# Designing a binder surface for galectin-5-like from *Mya arenaria*

The target is galectin-5-like, from *Mya arenaria*.

Target sequence: MAKPTFQTPYDSNPIFNPPMPFVQNFGGLYPNKMIVISGIPISSILRSSRFTINFEHGDDIAFHFDVRFDGNVIVRNTQQRGIGWGREERDSEWFPFSHDVWFEMMIKVETSSFKVAVNNQHLLEYCHRLQPLGRFDSLRITGDLRLTQVRFHG

Starting design, a minibinder: MREFLEHLSWEEEIMYYQFTRAFLLDPSDYDTEEEFLEALLEAYRRWKRSGLGRFPSGVSEEELGFSEEEMEAFFDKLEEYLREKRRER

Modelled complex:
Amino acid sequence: MAKPTFQTPYDSNPIFNPPMPFVQNFGGLYPNKMIVISGIPISSILRSSRFTINFEHGDDIAFHFDVRFDGNVIVRNTQQRGIGWGREERDSEWFPFSHDVWFEMMIKVETSSFKVAVNNQHLLEYCHRLQPLGRFDSLRITGDLRLTQVRFHG
Amino acid sequence: MREFLEHLSWEEEIMYYQFTRAFLLDPSDYDTEEEFLEALLEAYRRWKRSGLGRFPSGVSEEELGFSEEEMEAFFDKLEEYLREKRRER
């Protein structure tokens, strides 16, 4: 039997400077998967700026992460076809995003929840509302953000 | 598979990821987890002895934002893990 090859959490190809809106199909959500997203929020002349990160399958959104600069709030929710949006979660102890300031976000998929860190500091946790996780295989990033890197691990 | 990672808290996993990048290491360059982890530990020891405020990647200690205590605890855990793996042989 051949020697097992070491599997590294960093053996996926990064996507550098992708255009917005960003849509990428991937192998689905499962425990220990990590998604790393970096970019620079941009201001809007006409409206309060916002950007959104969604993990989706069709019309279902497992994790909607919506950054709103009007009030400096991050709105998290889940959407299901036929039902609509669930209860919004808005609580966080801090707001890490600033216009024209680069950030790096890590989103870790755990058995019961998503854990989110920004610039190496824990930000929030969002419990899974839809199962099975593995069907959610599309990442969509939209809004007032310039992406510098997107990377999938795990 | 990723045996060391399974023993890490969320905060420790952030450190694992960030130090790997800070020392410009690529786990795919190594045949085994043990070989990679030994390289990571050695890189930390060299950096610590150097007294430099920046890592090989150019990122500063301040930019990473980990306390000296957190860094030392992480690498102590890594060193202990490597000692345990050697005893299992």

Structures and binding outcomes alike are computed by a structure prediction model; none is a laboratory measurement.

## Helix 1 and the loop that follows it

Computationally, the binder carrying I14D + R21Q + E63Y binds far less favorably than the incumbent, here the starting design, which therefore stays. In the incumbent, I14 and R21 sit on helix 1: I14 lies against the target's M106 and N120, and R21 forms a salt bridge with the target's E104. E63, in a loop, only grazes the target's N120. With the edits, the model settles on no reliable binding arrangement, so the new contacts cannot be read. A plausible reason is that glutamine, being uncharged, cannot replace the arginine's salt bridge, though the three edits are not separated.

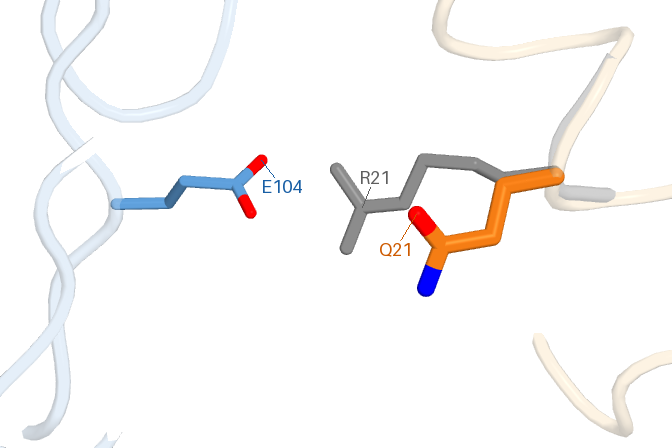
R21Q in the variant laid onto the earlier design's pose, with the old side chain gray, the new one orange and the target's E104 blue. Here and below, any dashes link polar atoms that lie close in one sampled model; the description keeps to bonds found in a majority of the models.

The predicted effect of E3R + P27A + S28M on target engagement is a plain improvement relative to the incumbent, and all three edits are carried forward. All lie in loops. P27 touches the target's T8 and Y10 beforehand, whereas A27 has no lasting contact; positions 3 and 28 have none before or after. The visible gains are elsewhere: the binder's Y16 now reaches the target's P9, and its Y30 lies against the target's F6 and shares a backbone-to-backbone hydrogen bond with it. Perhaps losing the rigid proline lets the loop settle differently, but the contacts cannot say which edit matters.

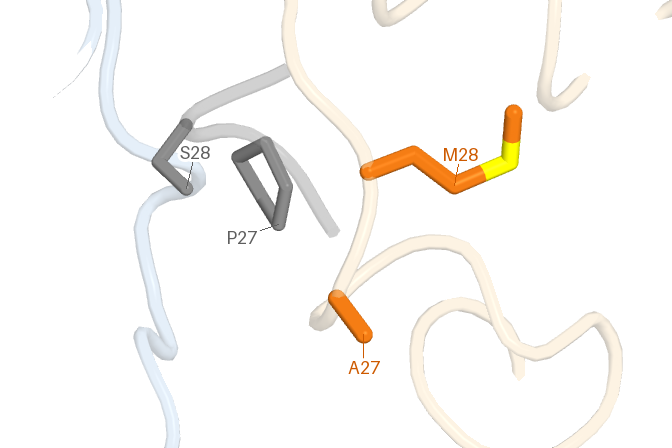
P27A and S28M, with the old binder laid onto the new pose and no target residue close enough to be drawn.

## The charged side of helix 1 and residue 26

Put simply, the model expects E11D + E13K + D26S to make this binder stick to the target far less tightly, and the incumbent stands. On helix 1, E13 forms a salt bridge with the target's K108 and a hydrogen bond to its Y10, while E11 only grazes the target's H122. D26, in the loop after the helix, brushes T8, Y10, D11 and R151 of the target. No dependable pose emerges for the variant. E13K probably hurts by setting one positive charge against another at K108.

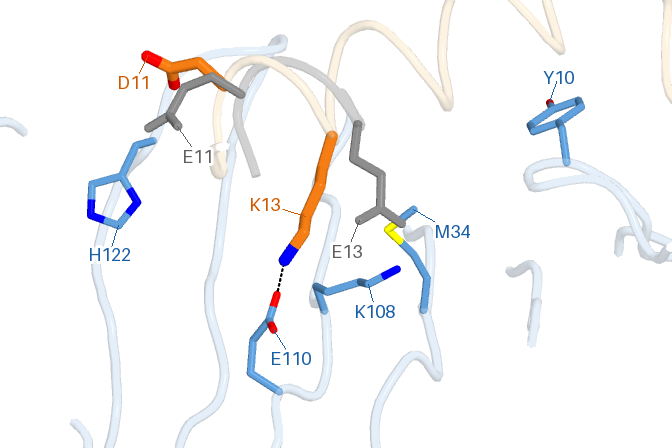
E13K and E11D beside the target's Y10, M34, K108, E110 and H122.

For binding to the target, E11Q + Y16F + R21E is predicted to be severely harmful, so none of it is kept. F16 still lies against the target's P9 and Y10, as Y16 does, and Q11 has no lasting contact. The larger change is at position 21. The incumbent's arginine pairs with the target's E104, although it also sits near the like-charged R151. E21 reverses this, pairing with R151 but facing E104 with a like charge, which may be the poorer trade. The binder's unedited W10 also loses its contact with the target's M106.

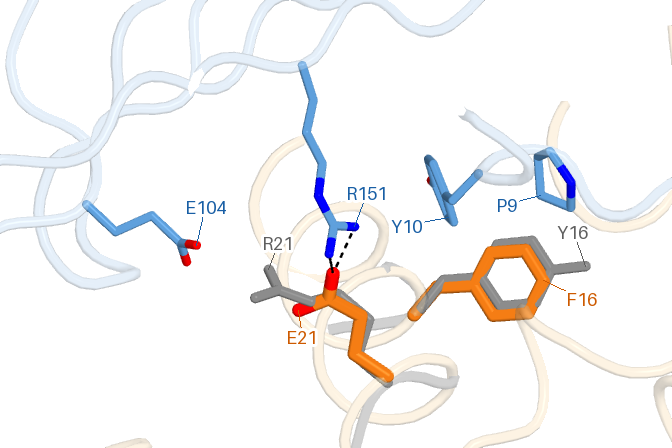
Y16F and R21E beside the target's P9, Y10, E104 and R151.

Computationally, the binder carrying E11R + E13G + D26N binds about as favorably as the incumbent, which is retained. G13 gives up both the salt bridge with the target's K108 and the hydrogen bond to its Y10. R11 merely skims the target's N120 and Q121, but N26 now rests against Y10. Around them, the binder's L5 gains the target's N32, Y17 gains P9 but loses V36, Q18 gains a hydrogen bond to Y10, and Y16 loses Y10. The new contacts may offset the lost ones; at any rate, the salt bridge at position 13 does not look indispensable in this combination.

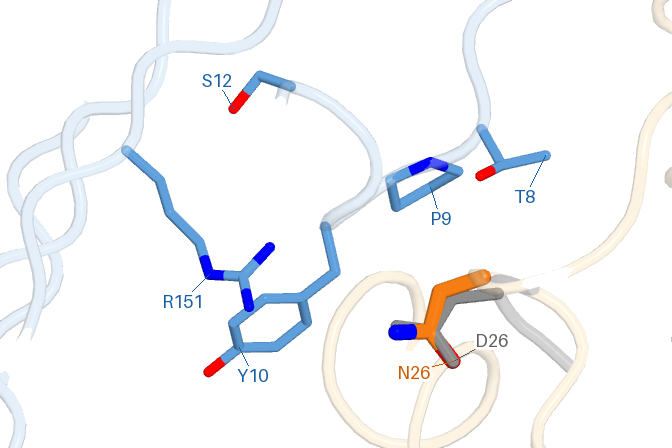
D26N beside the target's T8, P9, Y10, S12 and R151.

## Helix 2 beside the target's F6

The predicted effect of I14Y + E33Q + F36H on target engagement is a large reduction relative to the incumbent, which remains in place. E33 and F36 sit on helix 2. Both lie against the target's F6, and F36 also covers its T8; I14, on helix 1, contacts M106 and N120. The model finds no trustworthy arrangement for the variant. Histidine is smaller and more polar than phenylalanine, so it is probably a weaker partner for F6, but the bulkier Y14 could equally be at fault.

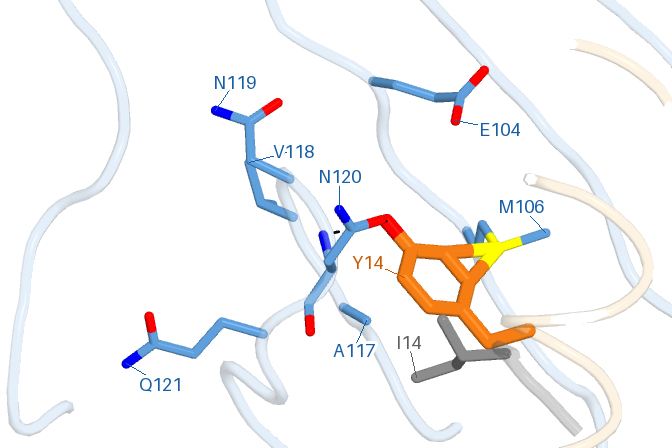
I14Y beside the target's E104, M106, A117, V118, N119, N120 and Q121.

Put simply, the model expects E13D + R21E + E33K to make this binder stick to the target far less tightly, and the incumbent is unchanged. E13D keeps the negative charge that faces the target's K108 but shortens the side chain. R21E replaces the partner of the target's E104 with a like charge, the likeliest source of trouble here. E33K reverses the charge of a helix 2 residue that lies against the target's F6. No pose is predicted with confidence, so the edits' separate effects stay hidden.

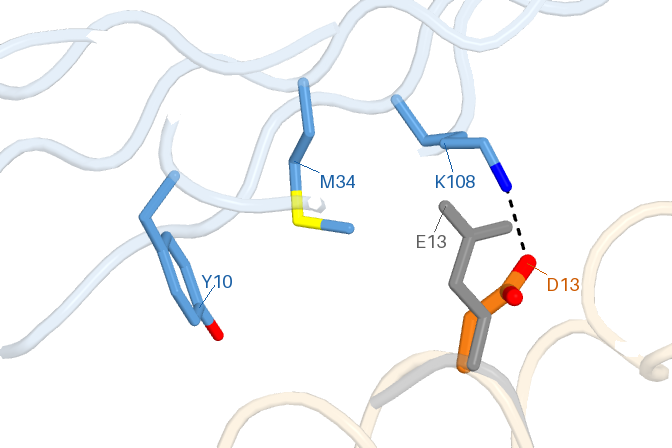
E13D beside the target's Y10, M34 and K108.

For binding to the target, E33L + F36L + L64I is predicted to be severely harmful, and all three edits are set aside. L33 and L36 have no lasting contact with the target, so helix 2 loses its hold on F6 and T8. In the loop at position 64, isoleucine keeps the backbone hydrogen bond to the target's N120. Elsewhere, the binder's D26 gains a salt bridge with the target's R151, while Y16 lets go of P9 and Y10. Leucine is greasy but not aromatic, which may make it a poorer match for F6.

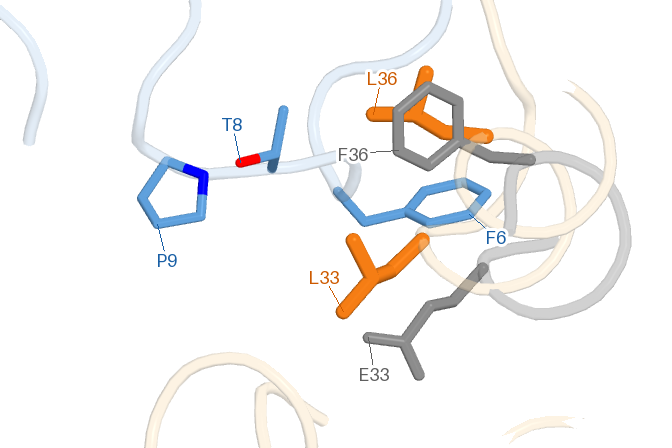
F36L and E33L beside the target's F6, T8 and P9.

## Both helices and the loops around them

Computationally, the binder carrying I14Y + Y16E + F66Y binds far less favorably than the incumbent, which holds its place. In the incumbent, Y16 lies against the target's P9 and Y10, while I14 and the loop residue F66 both touch N120. The variant yields no dependable pose. Y16E probably does harm by putting a charged side chain where an aromatic one meets a proline and a tyrosine, though the other two edits may contribute.

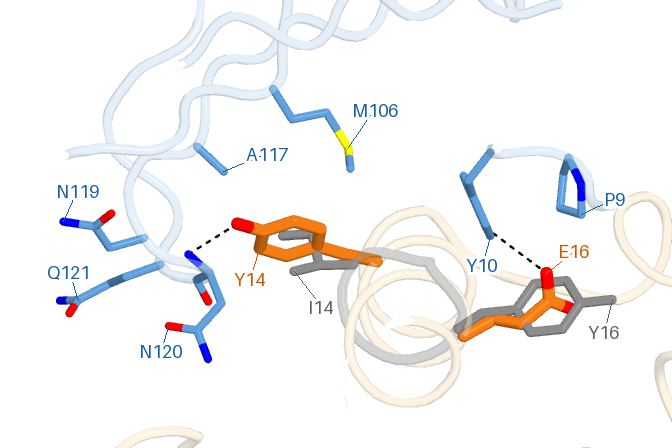
I14Y and Y16E beside the target's P9, Y10, M106, A117, N119, N120 and Q121.

The predicted effect of E13N + D26Y + E33R on target engagement is a large reduction relative to the incumbent, and nothing is carried forward. N13 lacks the charge that pairs with the target's K108, yet E13G lacks it too and is tolerated in its own combination, so this loss alone is a weak explanation. D26Y puts a large ring where a small acid grazes the target, and E33R reverses a charge beside F6. With no reliable pose, the contacts do not settle the cause.

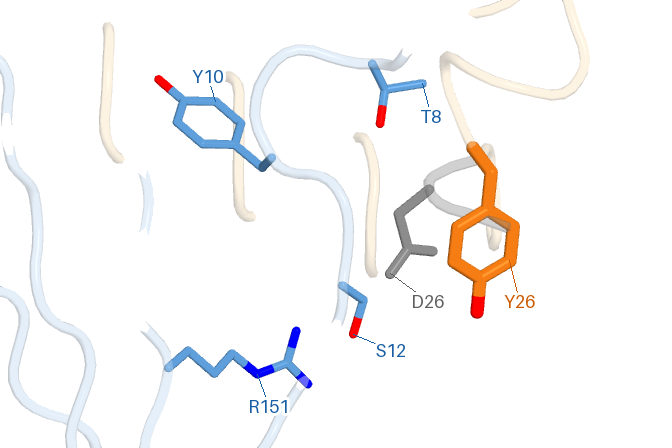
D26Y in the variant laid onto the earlier design's pose, beside the target's T8, Y10, S12 and R151.

Put simply, the model expects E13L + I14V + F36H to make this binder stick to the target far less tightly, and the incumbent persists. L13 cannot form the salt bridge with the target's K108. V14 is a slightly smaller greasy side chain facing M106 and N120, a mild change on paper. H36 swaps a greasy ring for a more polar one beside the target's F6 and T8, perhaps the most disruptive of the three. Again no credible pose appears, so this remains a guess.

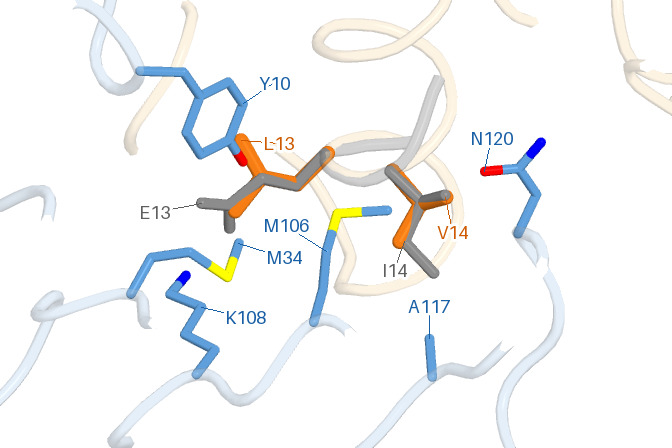
I14V and E13L beside the target's Y10, M34, M106, K108, A117 and N120.

For binding to the target, Y17R + R21Q + F66Y is predicted to be severely harmful, so the incumbent is kept. Y17, on helix 1, touches the target's Y10, M34, V36, M106 and H153; R17 reaches only M106 and N120. Q21 trades the salt bridge with E104 for a hydrogen bond to N120, and Y66 loses its lasting contact with N120. The whole binder shifts, and its W10 leaves the target's H122. Losing a broad aromatic contact and a salt bridge together plausibly explains the result.

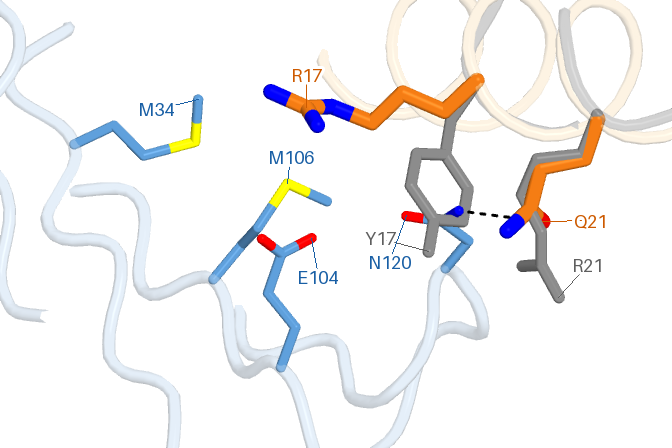
Y17R and R21Q, with the old binder laid onto the new pose, beside the target's M34, E104, M106 and N120.

## Further along helix 2, and the loop before it

Computationally, the binder carrying R46E + K48V + L52G binds more favorably than the incumbent, by a plain margin, and becomes the new incumbent. R46 and K48 lie on helix 2 and L52 in the loop beyond it. None has a lasting contact with the target before or after the edits, so the contacts do not explain the gain. An effect on the binder's own fold is possible, but nothing here demonstrates it.

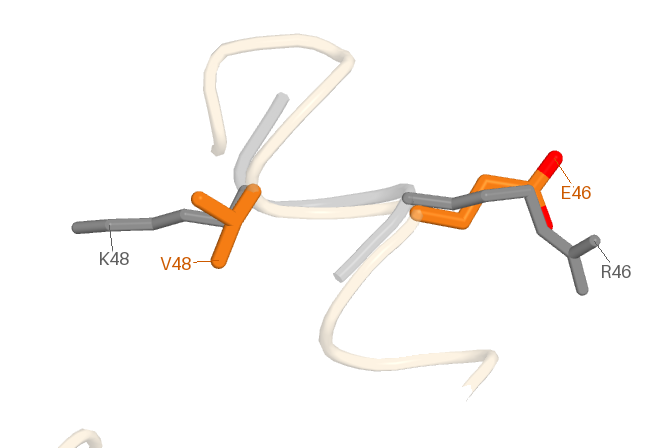
R46E and K48V, with no target residue close enough to be drawn.

The predicted effect of R21H + Y30W + F36T on target engagement is a large reduction relative to the incumbent, which stays. H21 lies against the target's R151 and no longer pairs with E104. W30, in the loop between the helices, loses the backbone hydrogen bond with F6 and the contact with T8; T36 loses F6 and T8 as well. The pose moves, pulling the binder's W10 off M106 and V116 and its E13 off K108 and towards the like-charged E110. Threonine is probably too small and polar to replace the phenylalanine.

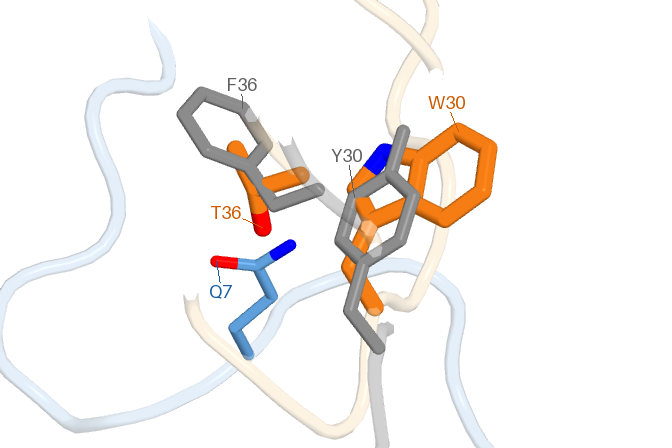
Y30W and F36T, with the old binder laid onto the new pose, beside the target's Q7.

## The aromatic and polar centre of helix 1

Put simply, the model expects E13D + Y17H + L64K to make this binder stick to the target far less tightly, and the incumbent survives. Y17 now also has a hydrogen bond to the target's H153, besides its broad contact with Y10, M34, V36 and M106. Histidine is smaller and more polar, so it probably fills that greasy patch less well. D13 keeps its charge, and L64 contributes a backbone hydrogen bond to N120. No firm pose is available to apportion the damage.

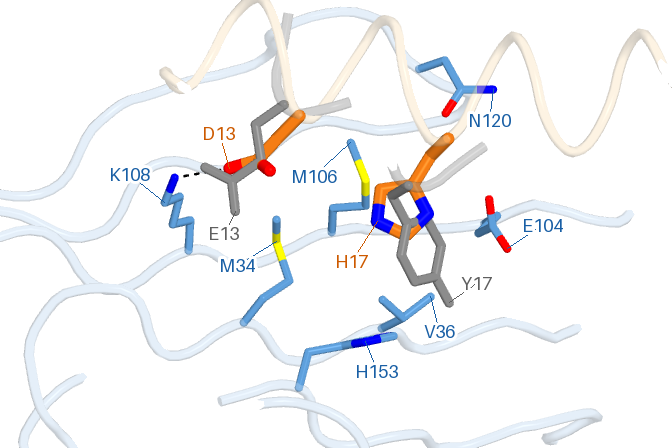
Y17H and E13D beside the target's M34, V36, E104, M106, K108, N120 and H153.

For binding to the target, I14F + Y17H + Q18L is predicted to be severely harmful, and the incumbent is untouched. Y17H recurs here with different companions. Q18, also on helix 1, makes hydrogen bonds to the target's E104 and N120; leucine's side chain can make none, which likely costs binding. F14 is bulkier than the isoleucine beside M106 and N120. The variant has no dependable pose, so these losses cannot be ranked.

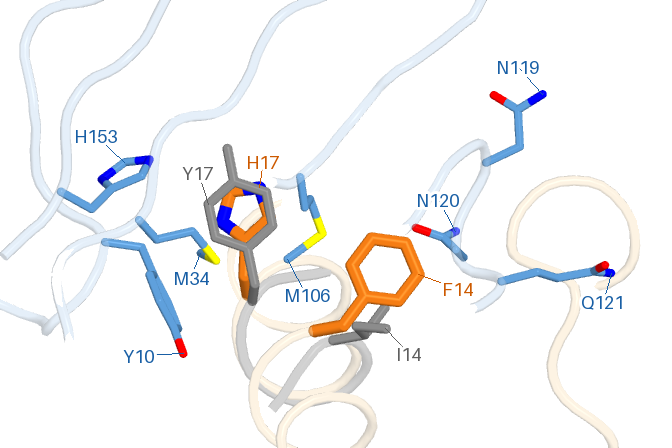
Y17H and I14F in the variant laid onto the earlier design's pose, beside the target's Y10, M34, M106, N119, N120, Q121 and H153.

Computationally, the binder carrying L5G + Q18N + F36I binds far less favorably than the incumbent, which remains. N18 keeps a hydrogen bond to the target's N120 but loses the one to E104, perhaps because its side chain is shorter. I36 still touches T8 but not F6, and G5 drops a faint contact with P9 and Y10. The pose shifts too: the binder's E13 loses its packing against K108, and Y30 loses its contacts with F6 and T8.

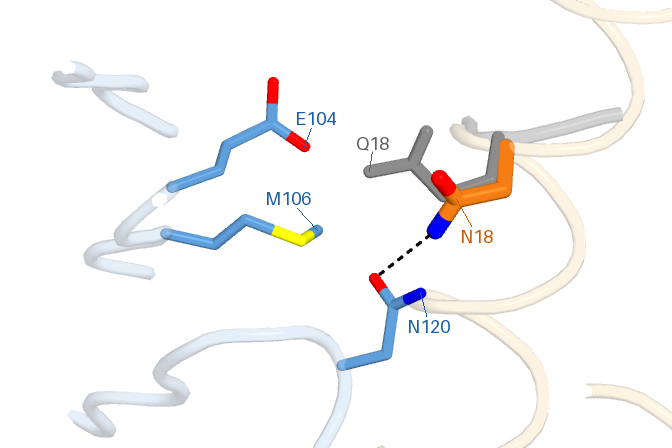
Q18N beside the target's E104, M106 and N120.

The predicted effect of I14V + Q18M + E33Y on target engagement is a large reduction relative to the incumbent, and no edit is adopted. V14 still touches M106 and N120, and Y33 still lies against F6. M18 rests on N120 but loses the hydrogen bonds to E104 and N120, the clearest local loss, since methionine is a poor stand-in for a polar amide. The binder also shifts, with Y16 leaving the target's Y10 and Y17 leaving V36.

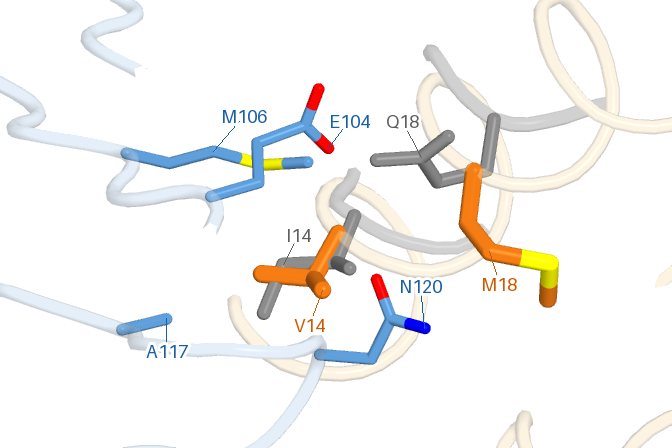
I14V and Q18M beside the target's E104, M106, A117 and N120.

## The assembled interface

The best design overall is the incumbent carrying E3R + P27A + S28M + R46E + K48V + L52G, predicted to bind far better than the starting design.

Final design: MRRFLEHLSWEEEIMYYQFTRAFLLDAMDYDTEEEFLEALLEAYREWVRSGGGRFPSGVSEEELGFSEEEMEAFFDKLEEYLREKRRER

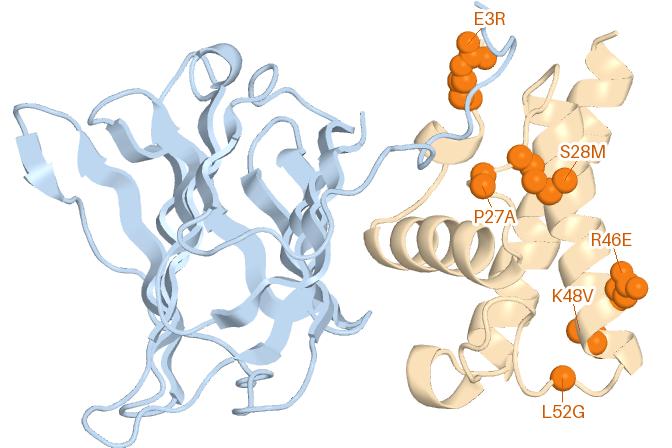
The whole final complex, with the target pale blue, the binder pale orange and the side chains that differ from the start shown as orange spheres.

## What this target wants from a binder

The predictions favor a helix 1 that is aromatic at its centre and polar at chosen points. Y17 covers the target's greasy patch around M34, V36 and M106, and neither arginine nor histidine replaces it in the combinations tried. W10 spans M106, K108, K115, V116, A117 and H122; it is never edited, so its importance is inferred from contacts alone. Position 16 wants an aromatic side chain against P9 and Y10: phenylalanine keeps those contacts, although its variant fares badly overall.

Charge should complement the target. R21 suits E104, and glutamate, glutamine and histidine there all appear in much weaker variants. Q18 suits E104 and N120 through hydrogen bonds that leucine and methionine cannot supply. At position 13, an acid matches K108 and a lysine is best avoided, but the tolerated glycine shows that the salt bridge may be dispensable.

On helix 2, F36 faces F6 and T8, and every replacement tried there accompanies a large predicted loss. E33 and I14 follow the same pattern, but always alongside other edits, and some replacements keep their contacts, so their own needs remain uncertain. The loops add backbone hydrogen bonds from Y30 to F6, D31 to T5 and L64 to N120, which makes loop shape worth protecting. Finally, both predicted gains come from edits at positions with little or no lasting contact in the resulting pose, so sites outside the interface deserve attention once the central contacts are in place.